User: How can a small helical protein grip a surface that mixes greasy side chains, exposed backbone and charged groups? That is the problem on this YbaB/EbfC family DNA-binding protein from Micromonosporaceae.

Target: MADFGRDMQNRAGEIQRIVAEARAESSSADYAVKVVVGPGGAVHDVEVTGRAGKYTARELGELIVAQLREANRAMGVELTARLSEVMGGPAPEVSTSLPTAEELRRLRERNERDLAEEQ

Starting 82-residue minibinder: SKNIYEKAYDIAEKYEDDPEKAAKKALKLFKKEGPGNPHLEALVIEALVIAKNGTPEQKKLSIKNLKVIFKAMSKLEKKQKQ

Predicted complex (target, then binder):
Amino acid sequence: MADFGRDMQNRAGEIQRIVAEARAESSSADYAVKVVVGPGGAVHDVEVTGRAGKYTARELGELIVAQLREANRAMGVELTARLSEVMGGPAPEVSTSLPTAEELRRLRERNERDLAEEQ
Amino acid sequence: SKNIYEKAYDIAEKYEDDPEKAAKKALKLFKKEGPGNPHLEALVIEALVIAKNGTPEQKKLSIKNLKVIFKAMSKLEKKQKQ
């Protein structure tokens, strides 16, 4: 009985470590931009190299957003795989994440009057 | 002198304990002085929506994310003006 309780505490600790330490990267094909993300939509780093000099600010903004999207997709895949391995089965959902792009659009539409005042 | 992204970073840092104010001031800055970067403005609007509707953790994370992005943009802006 005590061994089961200790094993559950160890697995919970391992899960917390995996979530805290997990990282995914995405680089543009030309290596102008690299982003590093963590679980839940966290952005840990955005690197801009000398190759980014060919881009306008608008183009770089678009490129950064594209890399963030790809990095977050890869983060979800990696996190699911690592948590499934520890659990010996389907991984639980991560408890906190930023809203998806679709959820943000719905929230923005719901609050459009207030957001227009802020603009 | 500071470029717009350095100013945005300073706003996010100064108001990190008040995410809604941080996002509002950053958006106002971009509308007043911005070069018309709709992708970054969209990210600030998303941060404002999160600041109004999210959990405390989501709000704090959204502003932290903006700081990272603004820092990267400020570096590019400096290179392009030289």

Model: It has to cover nonpolar patches while finding partners for the polar groups it buries. Here, the binder's third and fourth helices make most of the contacts, meeting target helices, strands and loops. All structures and binding effects are computational predictions, not measurements. Each mutant alters the binder and is compared with the current lead, initially the starting design.

User: What does Ile45Leu do to binding?

Model: It is predicted to weaken binding. In helix 3, Ile45 rests against target Arg108, and leucine also reaches target Leu107. Despite some added contacts, binder Lys24 loses its salt bridge to target Glu118, and binder Leu48 leaves target Leu115. The differently branched side chain may shift how the target helix sits.

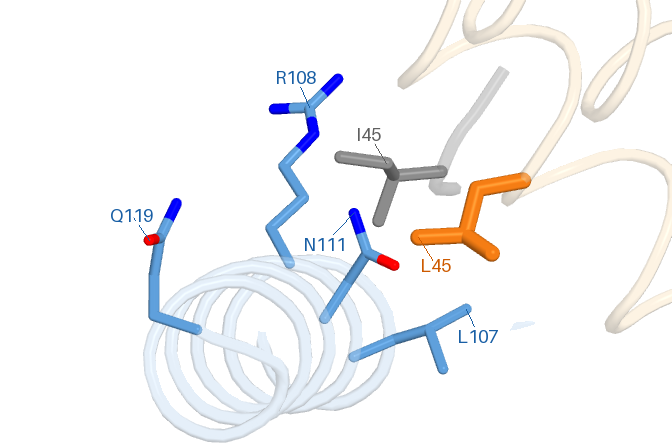
Ile45Leu near target Leu107, Arg108, Asn111 and Gln119, with the old side chain gray, the new one orange and target residues blue. In every panel, a dashed line is a polar contact in that particular model; the text goes by what most predictions agree on, which may be fewer bonds.

User: What does Glu46Leu do to the strength of the complex?

Model: It weakens the modelled complex greatly. Glu46, in helix 3, lies against target Leu104, so leucine looks like a natural partner, yet no reliable binding arrangement emerges. The acidic group may matter more than extra hydrophobic surface.

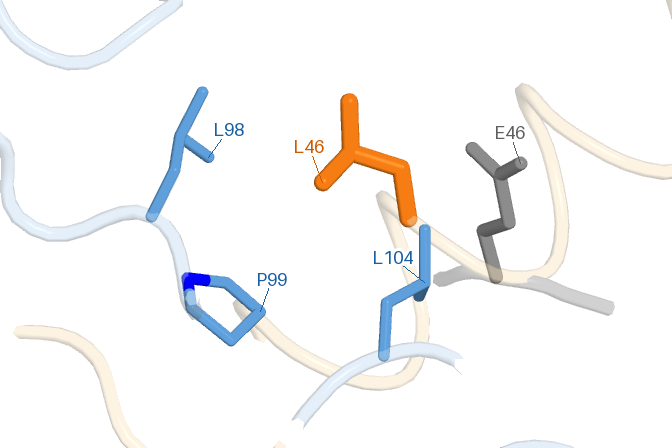
Glu46Leu with target Leu98, Pro99 and Leu104.

User: Does Lys24Ser + Asn37Trp + Asn53Tyr tend to improve or spoil binding?

Model: It is predicted to spoil it badly. Serine in helix 2 gives up the salt bridge to target Glu118. Tryptophan in the loop trades a hydrogen bond to the target's Ala57 backbone for contact with Ala57 and Leu60. Tyrosine in helix 3 spreads along the target helix and hydrogen-bonds to its Asp114. The gains apparently fail to cover the losses, though no single mutation can be blamed.

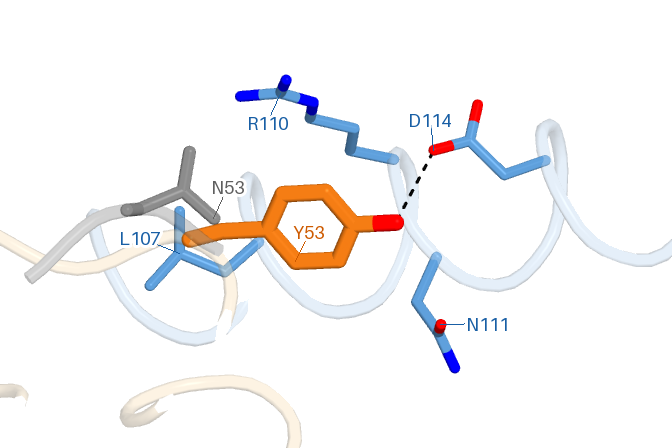
Asn53Tyr with target Leu107, Arg110, Asn111 and Asp114.

User: What does Ala72Asp do to binding?

Model: Predicted binding is far weaker. Ala72 in helix 4 sits against Val46 on a target strand, and with aspartate the binder finds no convincing placement. Burying a charge against this nonpolar surface is probably too costly.

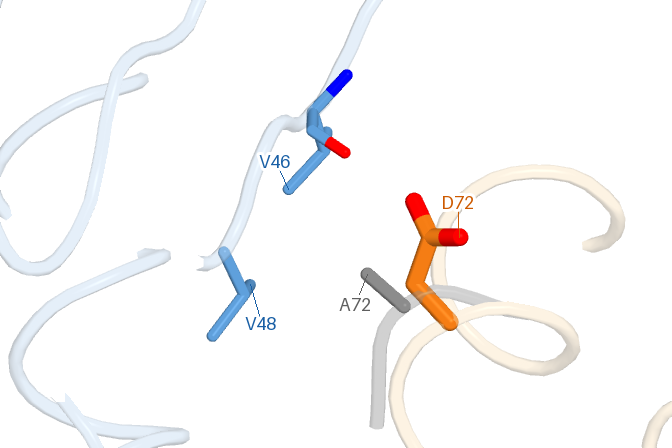
Ala72Asp with target Val46 and Val48.

User: What does Ile50Met + Gln58Glu + Asn65Phe do to the strength of the complex?

Model: It weakens it sharply in the model, leaving no dependable docking. Ile50 in helix 3 normally touches target Pro99 and Leu104. In helix 4, Gln58 hydrogen-bonds to the backbone of target Ser97, and Asn65 to that of target Gly41 and Val43. Neither glutamate nor phenylalanine has a side-chain donor to replace those amides, a plausible cause, but the mutations cannot be separated.

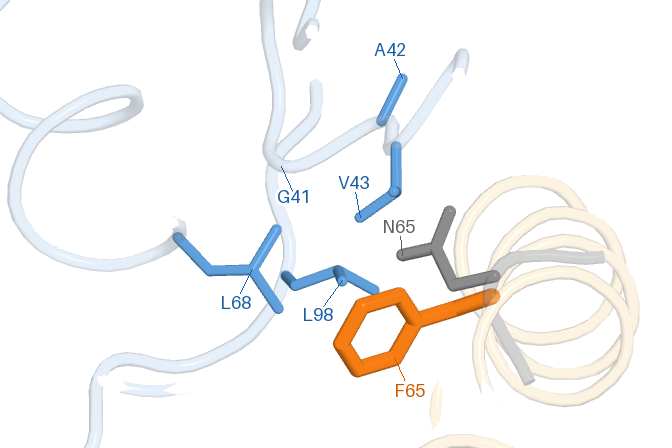
Asn65Phe overlaid on the current lead's pose, with target Gly41, Ala42, Val43, Leu68 and Leu98.

User: Does Glu46Leu + Ile50Val + Leu76Asp help or harm binding?

Model: It is expected to harm it severely, again without a credible complex. Valine shortens the side chain facing target Pro99 and Leu104, while aspartate puts charge where Leu76, in helix 4, meets target Val48, Ala52 and Leu60. Since Glu46Leu is so damaging alone, this says little about the other two.

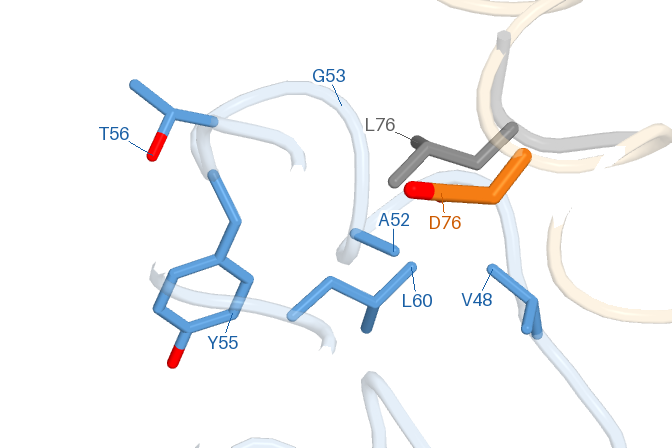
Leu76Asp overlaid on the current lead's pose, with target Val48, Ala52, Gly53, Tyr55, Thr56 and Leu60.

User: What does Gly36Met do to binding?

Model: It weakens predicted binding greatly. At this loop position, glycine and methionine both only graze target Arg58, so the contacts do not explain the drop.

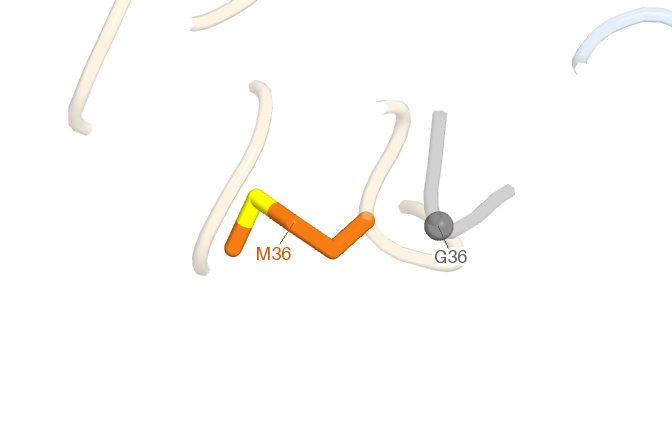
Gly36Met, with no target residue close enough to be drawn.

User: What does Glu46Asp do to the strength of the complex?

Model: It strengthens the predicted complex. Aspartate keeps the contact with target Leu104 and adds a salt bridge to target Arg108, which also hydrogen-bonds to the backbone of binder Ala42. The shorter side chain seems to place its charge better, and leucine could offer no such pairing. This mutant becomes the current lead.

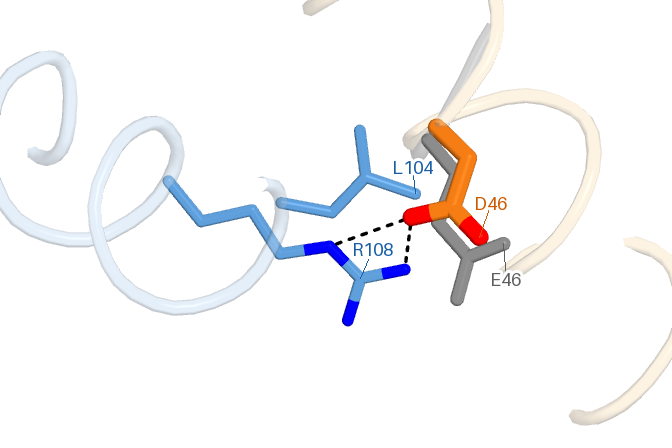
Glu46Asp with target Leu104 and Arg108.

User: Does Val68Asp tend to improve or spoil binding?

Model: The prediction is that it spoils it severely. Val68 in helix 4 lies across target Val43 and Asp45, and the mutant has no trustworthy bound position. A carboxylate here would probably lose water while facing another negative charge.

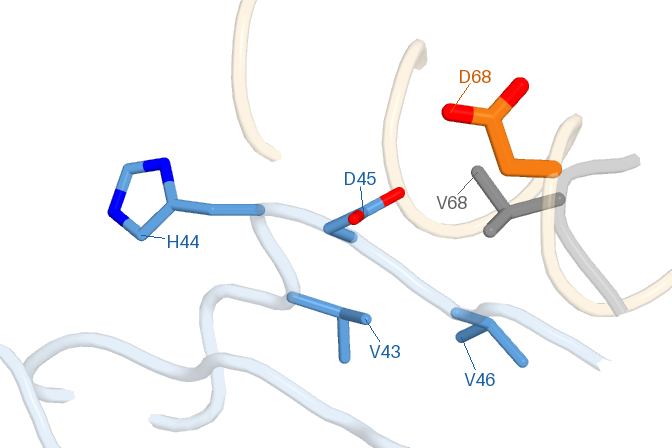
Val68Asp with target Val43, His44, Asp45 and Val46.

User: What does Pro38Trp do to binding?

Model: It is predicted to weaken binding. Pro38, at the start of helix 3, leans on target Arg58, whereas tryptophan finds no lasting partner. The bond between binder Ala42 and target Arg108 also disappears. Proline may help shape this end of the helix.

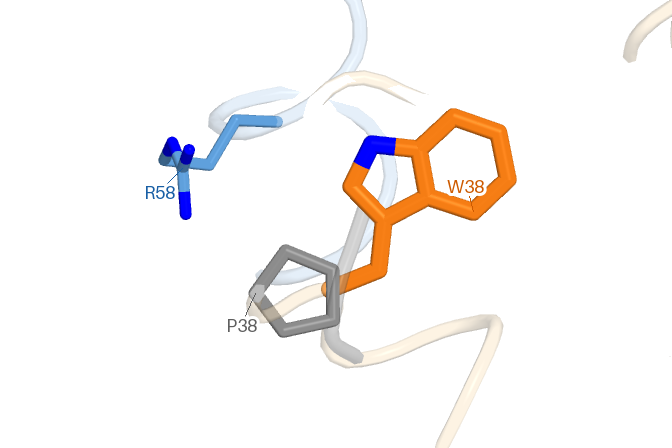
Pro38Trp with target Arg58.

User: What does Ala72Leu do to the strength of the complex?

Model: It weakens the computed complex greatly, and no clear docking remains. Leucine suits target Val46 chemically, so the likely difficulty is space: this position appears to exclude long side chains as well as charge.

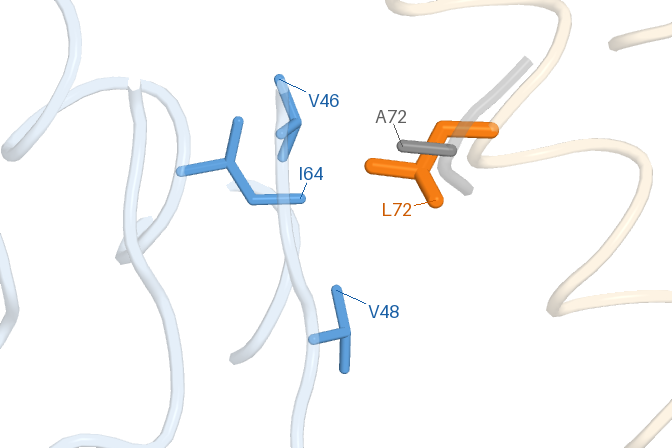
Ala72Leu with target Val46, Val48 and Ile64.

User: Does Gly36Asp + Leu40Ile + Leu76Phe improve or spoil binding?

Model: It improves predicted binding. Asp36 forms a salt bridge with target Arg58, which neither glycine nor methionine can do. Ile40 in helix 3 keeps leucine's contact with target Gly61. Phe76 retains target Ala52 and Leu60 and exchanges Val48 for Thr56 and Ala57, although the binder's Ala42 loses its bond to target Arg108. Both the charge pair and the broad ring could help, but neither is isolated. All three mutations join Glu46Asp in the current lead.

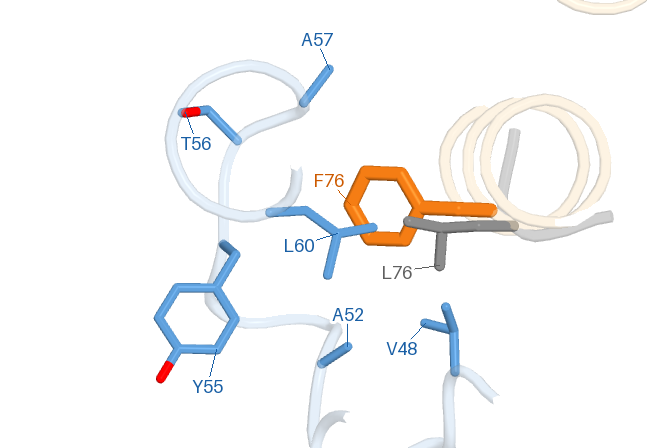
Leu76Phe with target Val48, Ala52, Tyr55, Thr56, Ala57 and Leu60.

User: What does His39Gly do to binding?

Model: Nothing notable; predicted binding holds steady. His39 in helix 3 covers target Arg58, Gly61 and Glu62, while glycine merely brushes target Gly61 and Val65. Binder Tyr5 picks up target Ala57. The histidine's contacts seem dispensable, but the current lead stays.

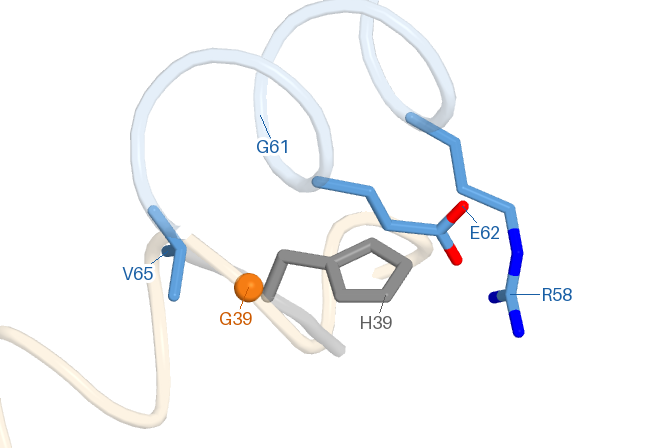
His39Gly with target Arg58, Gly61, Glu62 and Val65.

User: What does Asn53Gln + Leu61Met + Ala72Val do to the strength of the complex?

Model: Nothing notable in the model, so none is kept. Gln53 loses a faint contact with target Asn111. Met61 in helix 4 reaches target Gly40 as well as Ala42, and Val72 reaches target Val48 as well as Val46, while binder Ile50 leaves target Pro99. In this combination, position 72 evidently has room for compact valine.

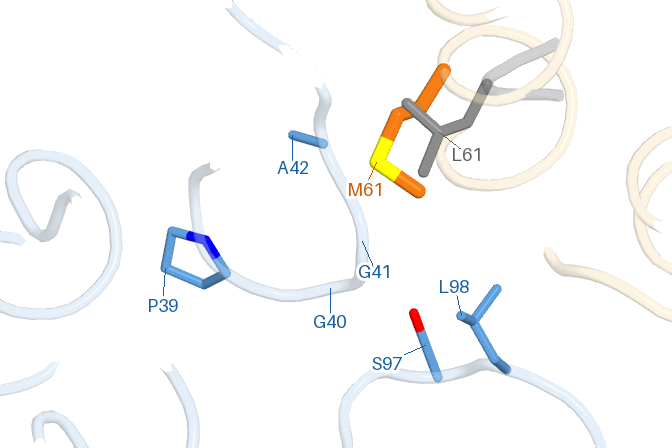
Leu61Met with target Pro39, Gly40, Gly41, Ala42, Ser97 and Leu98.

User: Does Val68Thr tend to improve or spoil binding?

Model: It seems to do neither in the prediction, and valine stays. Threonine keeps contact with target Asp45 but lets go of Val43 and Val46, while binder Phe76 gains target Val48. Being neutral and shaped like valine probably spares it the penalty that aspartate pays.

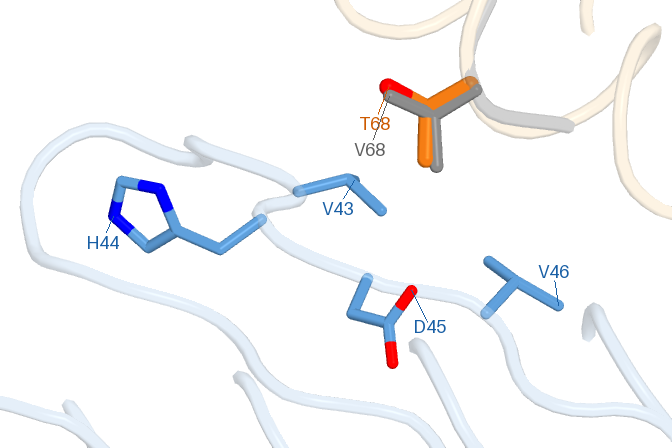
Val68Thr with target Val43, His44, Asp45 and Val46.

User: What does Gln80Lys do to binding?

Model: Predicted binding is about the same, and the current lead is unchanged. Near the end of helix 4, both residues hydrogen-bond to the backbone of target Gly53 and Tyr55. Either long, donor-bearing side chain appears to serve.

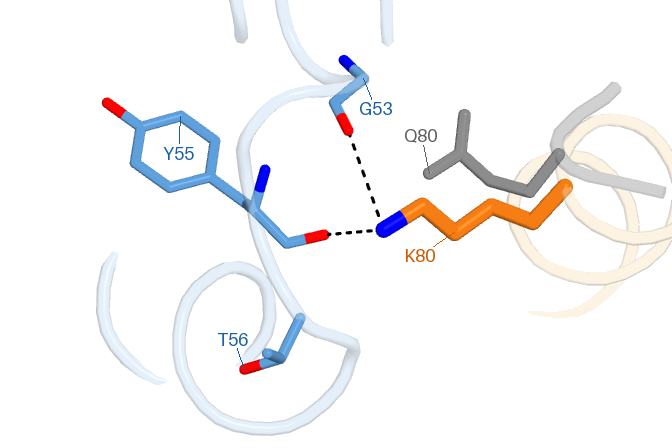
Gln80Lys with target Gly53, Tyr55 and Thr56.

User: What does Ile45Asn do to the strength of the complex?

Model: Nothing notable is predicted, so it is not adopted. Ile45 now only skims target Arg108, and asparagine skims target Ala101. Binder Asp46 and Val49 gain contacts with that alanine, perhaps offsetting the lost salt bridge between binder Lys24 and target Glu118. As with leucine, the main changes occur away from the mutation.

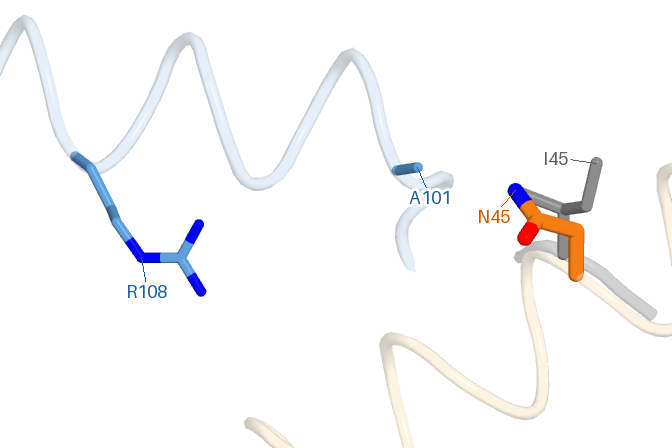
Ile45Asn with target Ala101 and Arg108.

User: Does Asn37Tyr improve or spoil binding?

Model: Neither, by prediction, so asparagine stays. Tyrosine rests against target Ala57 instead of hydrogen-bonding to its backbone. Binder Asp36 also swaps its salt bridge with target Arg58 for a backbone hydrogen bond. The loop seems to have more than one workable way to engage.

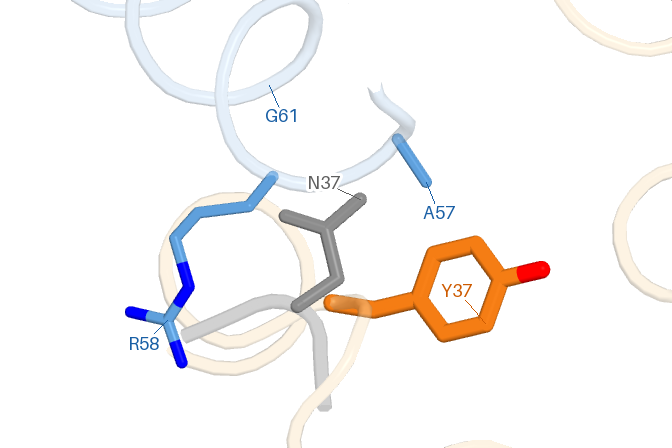
Asn37Tyr with target Ala57, Arg58 and Gly61.

User: Which design comes out best overall?

Model: The one carrying Gly36Asp + Leu40Ile + Glu46Asp + Leu76Phe. Its predicted binding is far better than the starting design's, and its interface is modelled with confidence.

Final design: SKNIYEKAYDIAEKYEDDPEKAAKKALKLFKKEGPDNPHIEALVIDALVIAKNGTPEQKKLSIKNLKVIFKAMSKFEKKQKQ

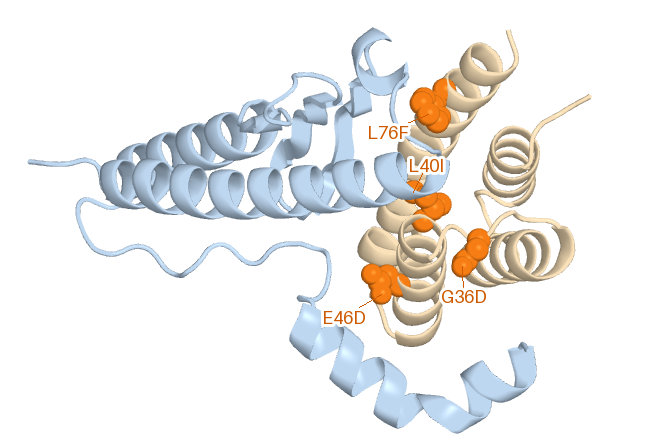
The final complex, with the target pale blue, the binder pale orange and side chains that differ from the start as orange spheres.

User: So what does this target want from a binder?

Model: The predictions favor a closely fitted, largely nonpolar face with well-placed acids. The clearest gain is aspartate at binder position 46, paired with target Arg108. Aspartate at 36, near target Arg58, and phenylalanine at 76, over target Ala52 and Leu60, are favored as part of a set with Ile40.

Against the target's strands, the models favor small, uncharged residues: valine or threonine at binder position 68, and alanine or valine at 72. Binder Val49 and Ile50 cover the patch around target Leu104, while Gln58 and Asn65 bond to target backbone, though their individual contributions are untested. Binder position 80 accepts glutamine or lysine as a donor, and positions 37 and 39 show some tolerance.

The predictions argue against aspartate at binder position 68 or 72, leucine at 45, 46 or 72, methionine at 36 and tryptophan in place of Pro38. Added bulk alone is no dependable route to tighter predicted binding; size and charge have to suit the particular patch.